Minibinder variants against Meloidogyne ubiquitin-related modifier 1 homolog

A leucine on a strand of the target, the ubiquitin-related modifier 1 homolog of Meloidogyne, is met by both a helix and a strand of this minibinder. Around it lie more hydrophobic side chains, an acidic patch and the target's C-terminal tail.

Target sequence: MGTNKQILLEFSGGLEVIFDGKKECKIELSTTKLTIKGLLEWMEQNMLKNNERKDMLIQRNTVRPGVLVLVNQTDWEIIGGMNADLNDGDTVTFISTLHGG

Starting binder: GLKLPIDIENLTDEKLKKILNEQLSFLSEKYRKIIFTVVMRLKDYYDEGHDTEVELDFPSGSYPKIPGSNGYSKVIIRVKMNGDHYSFIIDLR

Structure prediction before any mutation:
Amino acid sequence: MGTNKQILLEFSGGLEVIFDGKKECKIELSTTKLTIKGLLEWMEQNMLKNNERKDMLIQRNTVRPGVLVLVNQTDWEIIGGMNADLNDGDTVTFISTLHGG
Amino acid sequence: GLKLPIDIENLTDEKLKKILNEQLSFLSEKYRKIIFTVVMRLKDYYDEGHDTEVELDFPSGSYPKIPGSNGYSKVIIRVKMNGDHYSFIIDLR
């Protein structure tokens, strides 16, 4: 019962490849304050630690260029980008682009 | 299927909301908001001087509809930007 925030992660645009093919994942974090930066750090350490392709999402402690980040379907940049606050029950969506076609 | 070119050059928030509410009313509010967010981001690139073309593509499900059921399973937001082609694929749940 020490868990403070439940977050729904959604993956699109091929990102599911680095998450075992999952298009969504519900996670729980024990923290009183959570930002997108904190979420990315948690995901890197707890979901992608030994993943050779983690740079499909995370590069230099931020999202890879070409990945859109939405919080409850709103562009993260409108609510503070890396510093955007996350609340219990929030949905965070990562959408990568696909080249070619 | 449905292919809907977006007039990115003349696009405004209000025009896009009108398109979403009038031509894409079959989508839930969640997916209309996601499409709105992605397309307005592409409008920003256009306003920054990038040569940008955008089309929403709803591929057919391929099997005949059973009455009272079925909708599109995904939308492909097709983008041509500065001569390169990109796609955003969003699963419609």
């Amino acid at each position: 019962m020490g868990t403070n925030k439940q977050i729904l992660l959604e993956f699109s645009g091929g990102l599911e490849v680095i998450f075992d093919g999952k298009k969504e994942c519900k996670i729980e974090l024990s923290t009183t304050k959570l930002t997108i930066k904190g979420l990315l750090e948690w995901m890197e350490q707890n979901m992608l630690k030994n993943n050779e392709r983690k740079d499909m999402l995370i590069q230099r402690n931020t999202v890879r260029p070409g990945v859109l980040v939405l919080v409850n379907q709103t562009d993260w940049e409108i609510i503070g980008g890396m510093n955007a606050d996350l609340n219990d029950g929030d949905t965070v969506t990562f959408i990568s682009t696909l080249h070619g076609g | 299927g449905l292919k809907l070119p977006i007039d990115i050059e003349n696009l405004t928030d209000e025009k896009l909301k009108k398109i979403l509410n009038e031509q894409l009313s079959f989508l839930s509010e969640k997916y209309r908001k996601i499409i709105f967010t992605v397309v307005m981001r592409l409008k920003d690139y256009y306003d920054e001087g990038h040569d940008t073309e955008v089309e929403l593509d709803f591929p057919s499900g391929s099997y005949p509809k059973i009455p009272g059921s079925n909708g599109y399973s995904k939308v492909i937001i097709r983008v041509k930007m500065n001569g390169d082609h990109y796609s955003f694929i969003i699963d419609l749940r």

That leucine is target L68, and the binder faces it with helix 2 and strand 4. Every structure and binding effect here is computed, not measured. Each design is compared with its parent, the best binder so far, and edits are always to the binder.

What does Y86->Q/F88->Q do on strand 4? Y86 rests against target H99, and F88 against target L68, I95 and T97.

Result: The design scores far below the parent, with no reliable binding mode. Glutamine probably cannot replace aromatic packing, though the two losses cannot be separated.

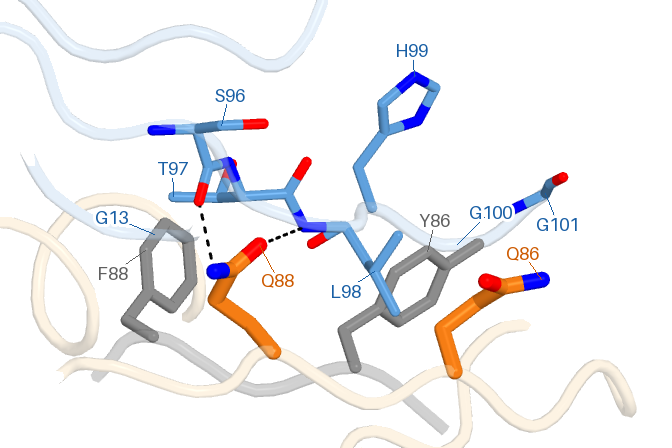
Y86->Q/F88->Q near target T97, L98 and H99, with old side chains gray, new ones orange and target residues blue. These views use one predicted model apiece and draw its polar contacts as dashes; the text goes by what most predictions agree on, which may be fewer bonds.

How does R41->K fare on helix 2? The arginine touches target L68 and forms salt bridges with target D75 and E77.

Result: It is expected to help, and this design becomes the parent. Lysine makes the same contacts, so they do not explain the gain.

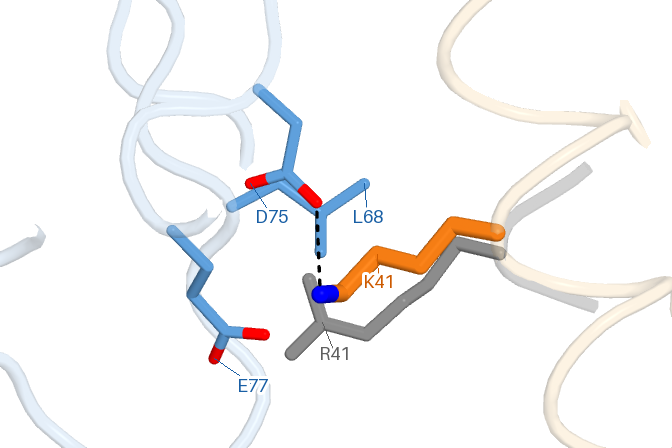
R41->K beside target L68, D75 and E77.

What about K30->R/D91->N? On helix 2, K30 pairs with target E10 and touches target Q73; on strand 4, D91 forms a salt bridge with target K23.

Result: The pair is expected to hurt. R30 keeps its bridge but leaves target Q73, while N91 touches target K23 without a charge pair. Binder K33 also loses a hydrogen bond to target N72. New backbone hydrogen bonds involving target S12 and G13 apparently do not compensate.

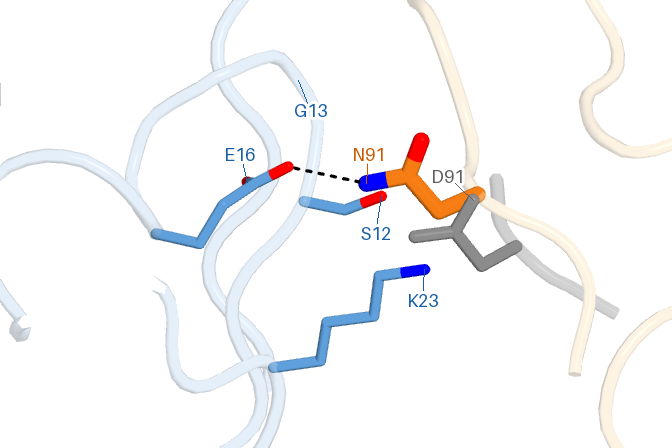
D91->N with target S12, G13 and K23.

What follows from K33->H/I89->T? K33, on helix 2, touches target Q73 and hydrogen-bonds to the backbone of target N72. I89, on strand 4, lies against target L98.

Result: This scores well below the parent, and the binder cannot be placed with confidence. Lost reach at 33 or lost packing at 89 could be responsible.

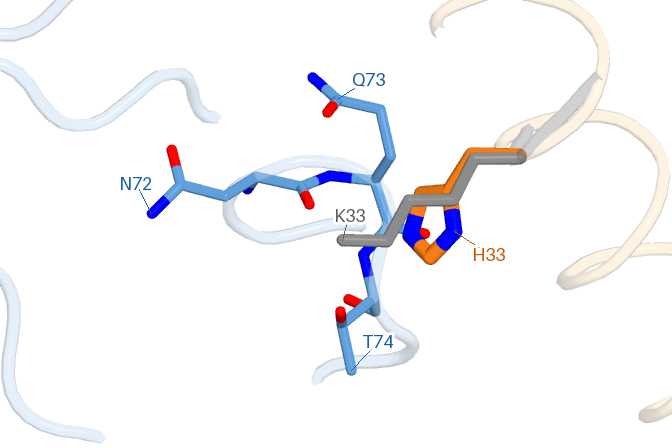
K33->H laid onto the parent's pose, near target N72 and Q73.

How does S87->E/D91->P affect strand 4? S87 shares a backbone hydrogen bond with target L98, and D91 pairs with target K23.

Result: The design scores below the parent. The backbone bond survives, and proline still touches target K23, but the salt bridge is gone. That loss may contribute, since the asparagine design shares it.

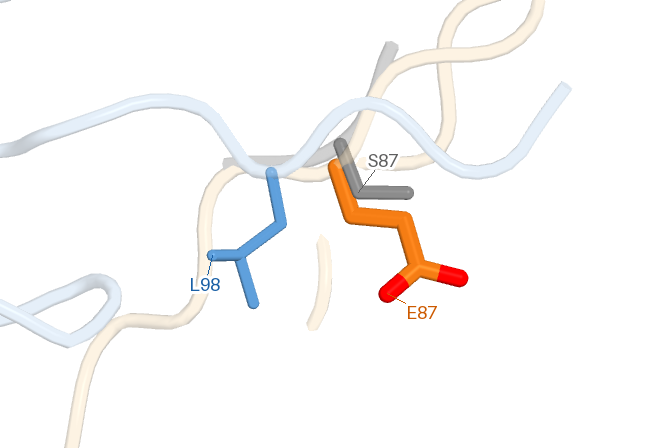
S87->E next to target L98.

What does F88->Y/I89->E bring? In mid-strand, F88 covers target L68, I95 and T97, while I89 meets target L98.

Result: It scores above the parent, and both edits carry forward. The new side chains keep the same partners, leaving the cause unclear. Tyrosine preserves the ring, and glutamate's methylene groups can still lie against a leucine.

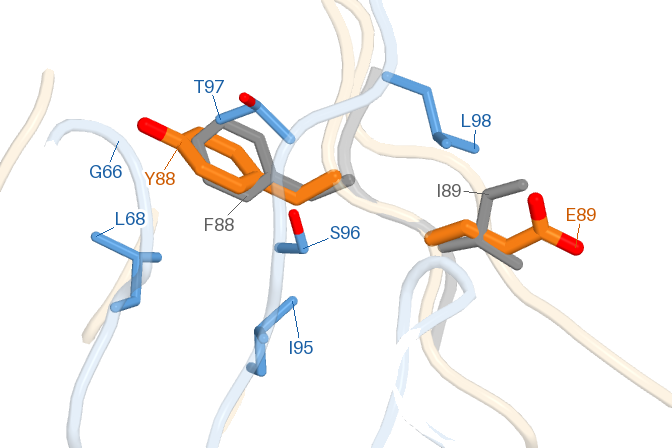
F88->Y/I89->E among target L68, I95, T97 and L98.

And K33->G/I90->Q? In this parent, K33 touches target Q73, and I90 on strand 4 contacts target I95.

Result: The edits are expected to hurt badly, and no dependable complex emerges. Glycine may loosen the helix, and glutamine may suit the hydrophobic contact poorly.

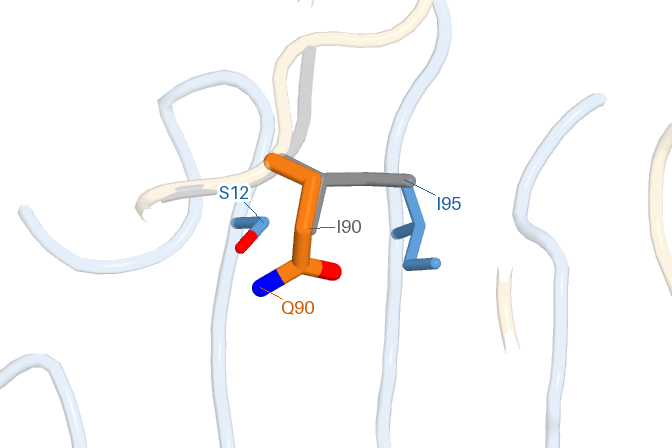
I90->Q laid onto the parent's pose, near target S12 and I95.

What happens with I34->F alone? This helix 2 isoleucine sits against target L70 and Q73.

Result: It scores far below the parent, with the binder's placement uncertain. Hydrophobicity is retained, so the likely problem is a ring too bulky for the space.

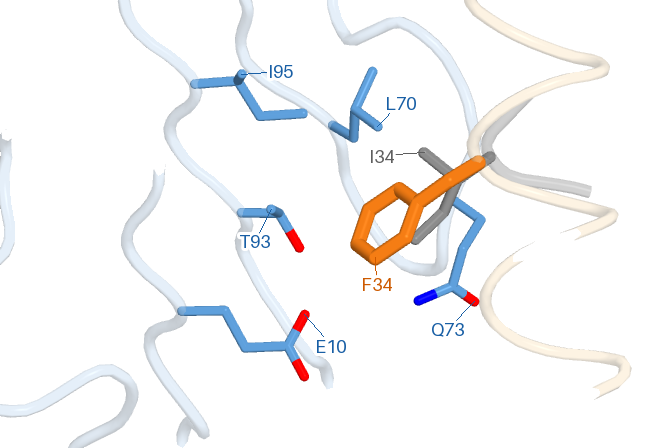
I34->F with target L70, Q73, T93 and I95.

Where does K41->N/Y86->F land? On helix 2, K41 leans on target L68 and D75 and forms salt bridges with target D75 and E77. On strand 4, Y86 touches target H99.

Result: The design scores below the parent. N41 offers only a hydrogen bond to target D75, and F86 has no lasting partner. The binder shifts, bringing its T37 against target L70 and taking its I90 off target I95. Binder D91 also moves away from the like-charged target E16. A short, neutral side chain probably serves the acidic patch less well, though the edit at 86 may share the blame.

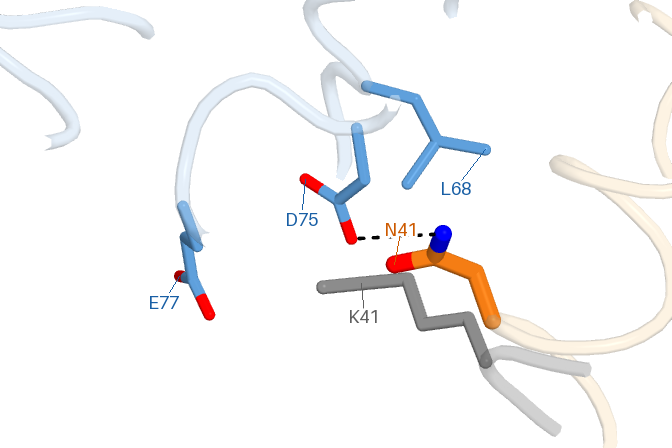
K41->N facing target L68, D75 and E77.

Does T52->I/S69->E make a difference? T52 is on strand 2 and S69 in a loop, and neither keeps contact with the target.

Result: The design scores about level with the parent, which stays. The new residues also make no lasting contact, plausibly why little changes.

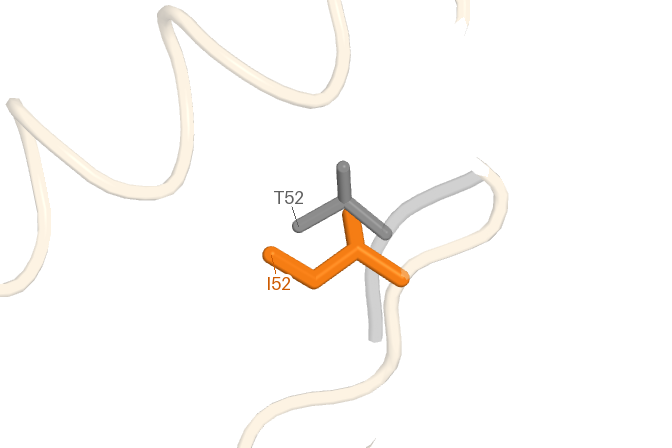
T52->I, with no target residue near enough to draw.

What comes of D44->K/G61->S? D44 is on helix 2 and G61 in a loop, again without persistent target contacts.

Result: The pair is expected to help and joins the parent. Neither new residue steadily touches the target, although binder D91 no longer sits near the like-charged target E16. A positive charge at 44 may suit the acidic patch, but neither edit is tested alone.

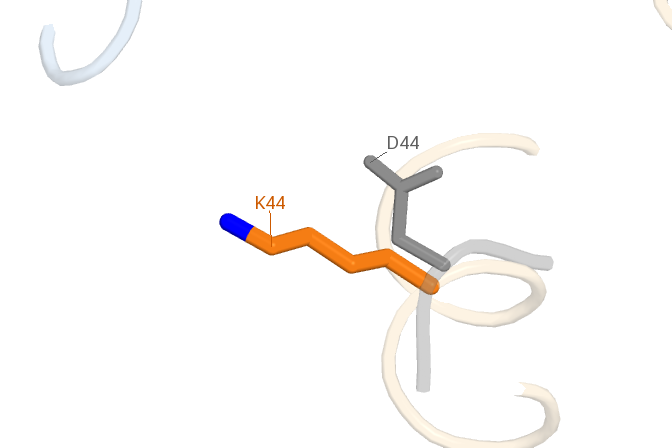
D44->K, with no target residue close enough to appear.

How does V38->S fare? This valine in helix 2 rests on target L68.

Result: It is expected to hurt greatly, and the binder finds no trustworthy position. Serine is smaller and polar, so it probably gives up hydrophobic packing at the center of the site.

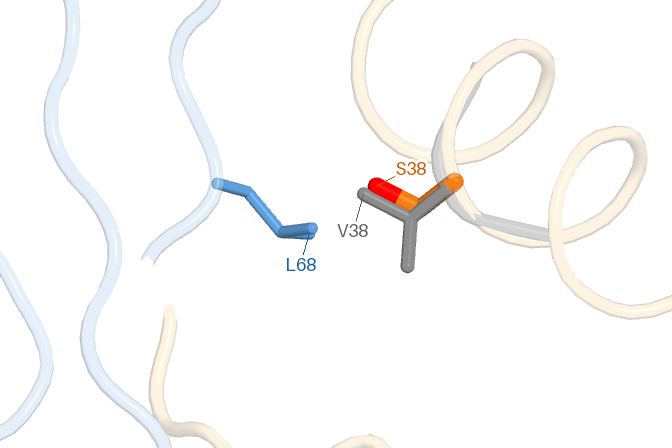
V38->S laid onto the parent's pose, beside target L68.

What does I34->Y/H85->Q do? I34 meets target L70 and Q73 from helix 2, while H85 on strand 4 only grazes target H99 and G100.

Result: The design scores far below the parent. Y34 keeps the old partners, reaches target T93 and hydrogen-bonds to it and to target E10, but binder K33 loses its bond to the backbone of target N72. Q85 stays at the fringe. Since phenylalanine alone fares so poorly at 34, the bulky ring is the likelier cause, despite its extra hydrogen bonds.

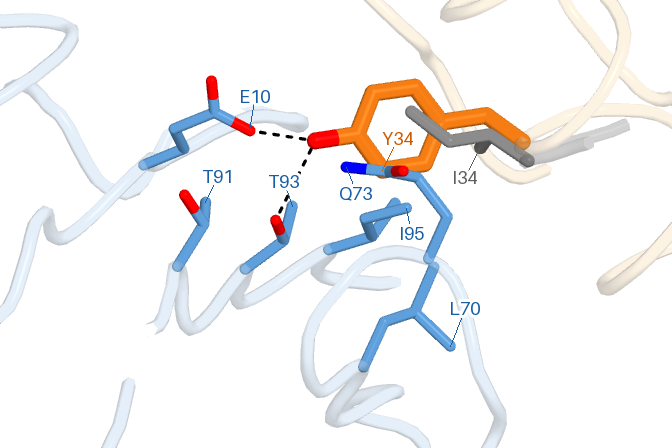
I34->Y among target E10, L70, Q73 and T93.

What about I34->N/K41->N, both on helix 2? I34 lies against target L70 and Q73, and K41 touches target L68 while pairing with target D75 and E77.

Result: The edits are expected to hurt severely, leaving no reliable model of the complex. The drop is larger than in the other design with N41, which suggests an added cost for a polar residue at 34, although the two designs have different parents.

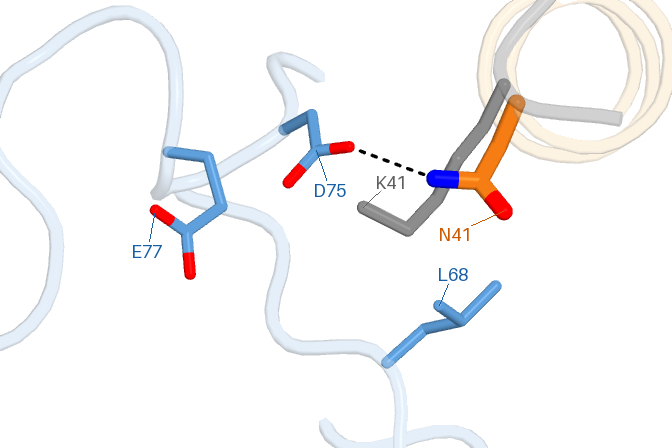
K41->N near target L68, D75 and E77.

And K30->L/D84->N? K30 on helix 2 forms a salt bridge with target E10 and touches target Q73. D84 on strand 4 just brushes target H99.

Result: This scores well below the parent, and its binding mode is uncertain. Leucine cannot pair with a glutamate, so the lost bridge is a plausible cause, but an effect of the edit at 84 cannot be excluded.

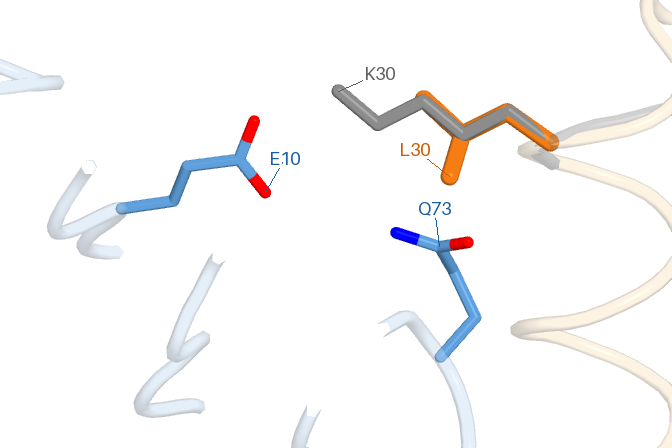
K30->L laid onto the parent's pose, near target E10 and Q73.

What follows from T37->A/K41->R on helix 2? T37 hydrogen-bonds to the backbone of target Q73 and touches target T74 and D75. K41 rests on target L68 and pairs with target D75 and E77.

Result: The design scores above the parent, and both edits are kept. A37 now lies against target L70, while R41 retains the lysine's contacts and also packs against target E77. Binder Y88 gains a hydrogen bond to the backbone of target G66 and a contact with target S96. In exchange, binder K33 loses its bond to target N72, and binder I90 and D91 stop packing against target I95 and K23, respectively. The small, helix-friendly alanine may let the helix settle differently. Arginine scores below lysine in the starting binder, so either alanine supplies the gain or the preference at 41 depends on its surroundings.

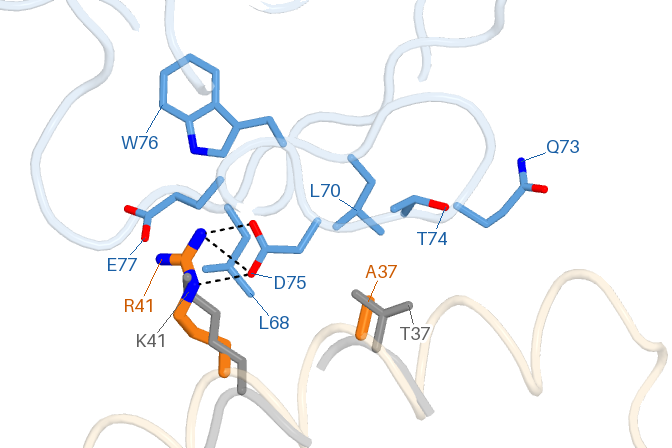
T37->A/K41->R with target L68, L70, D75 and E77.

This last design is the best overall and scores far above the starting binder. It differs from it by T37->A/D44->K/G61->S/F88->Y/I89->E, with arginine back at 41. Its interface is predicted with confidence and includes a salt bridge from binder K44 to target E77.

Final binder: GLKLPIDIENLTDEKLKKILNEQLSFLSEKYRKIIFAVVMRLKKYYDEGHDTEVELDFPSSSYPKIPGSNGYSKVIIRVKMNGDHYSYEIDLR

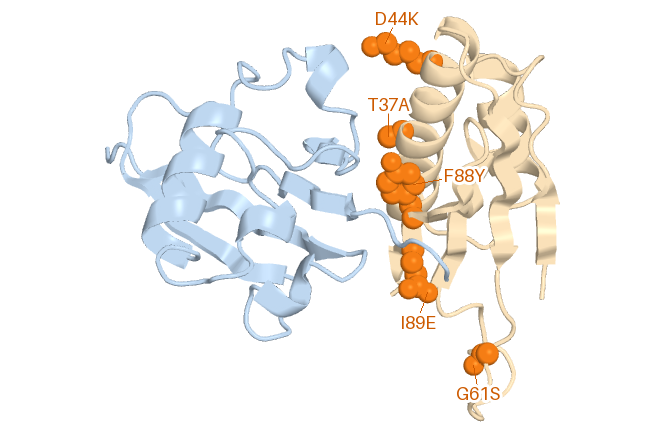
The whole final complex, with the target pale blue, the binder pale orange and side chains that differ from the start as orange spheres.

What does this target want from a binder? The predictions favor a hydrophobic center over target L68, L70 and I95. Helix 2 supplies compact nonpolar side chains, I34 and V38, with alanine at 37 in the best design. Strand 4 supplies an aromatic ring at 88 and runs along the target's tail, where binder Y86 meets target T97 and H99, the backbone at 87 bonds to target L98, and either isoleucine or glutamate at 89 can lie against that leucine.

Around the center, the predictions favor matched charges: lysine or arginine at 41 for target D75 and E77, lysine at 30 for target E10, aspartate at 91 for target K23, and possibly lysine at 44 for target E77. They argue most clearly against a ring at 34 and serine at 38. On the evidence of paired edits only, they also disfavor asparagine at 34, glutamine at 86, 88 or 90, histidine or glycine in place of K33, and removing the charge at 30, 41 or 91.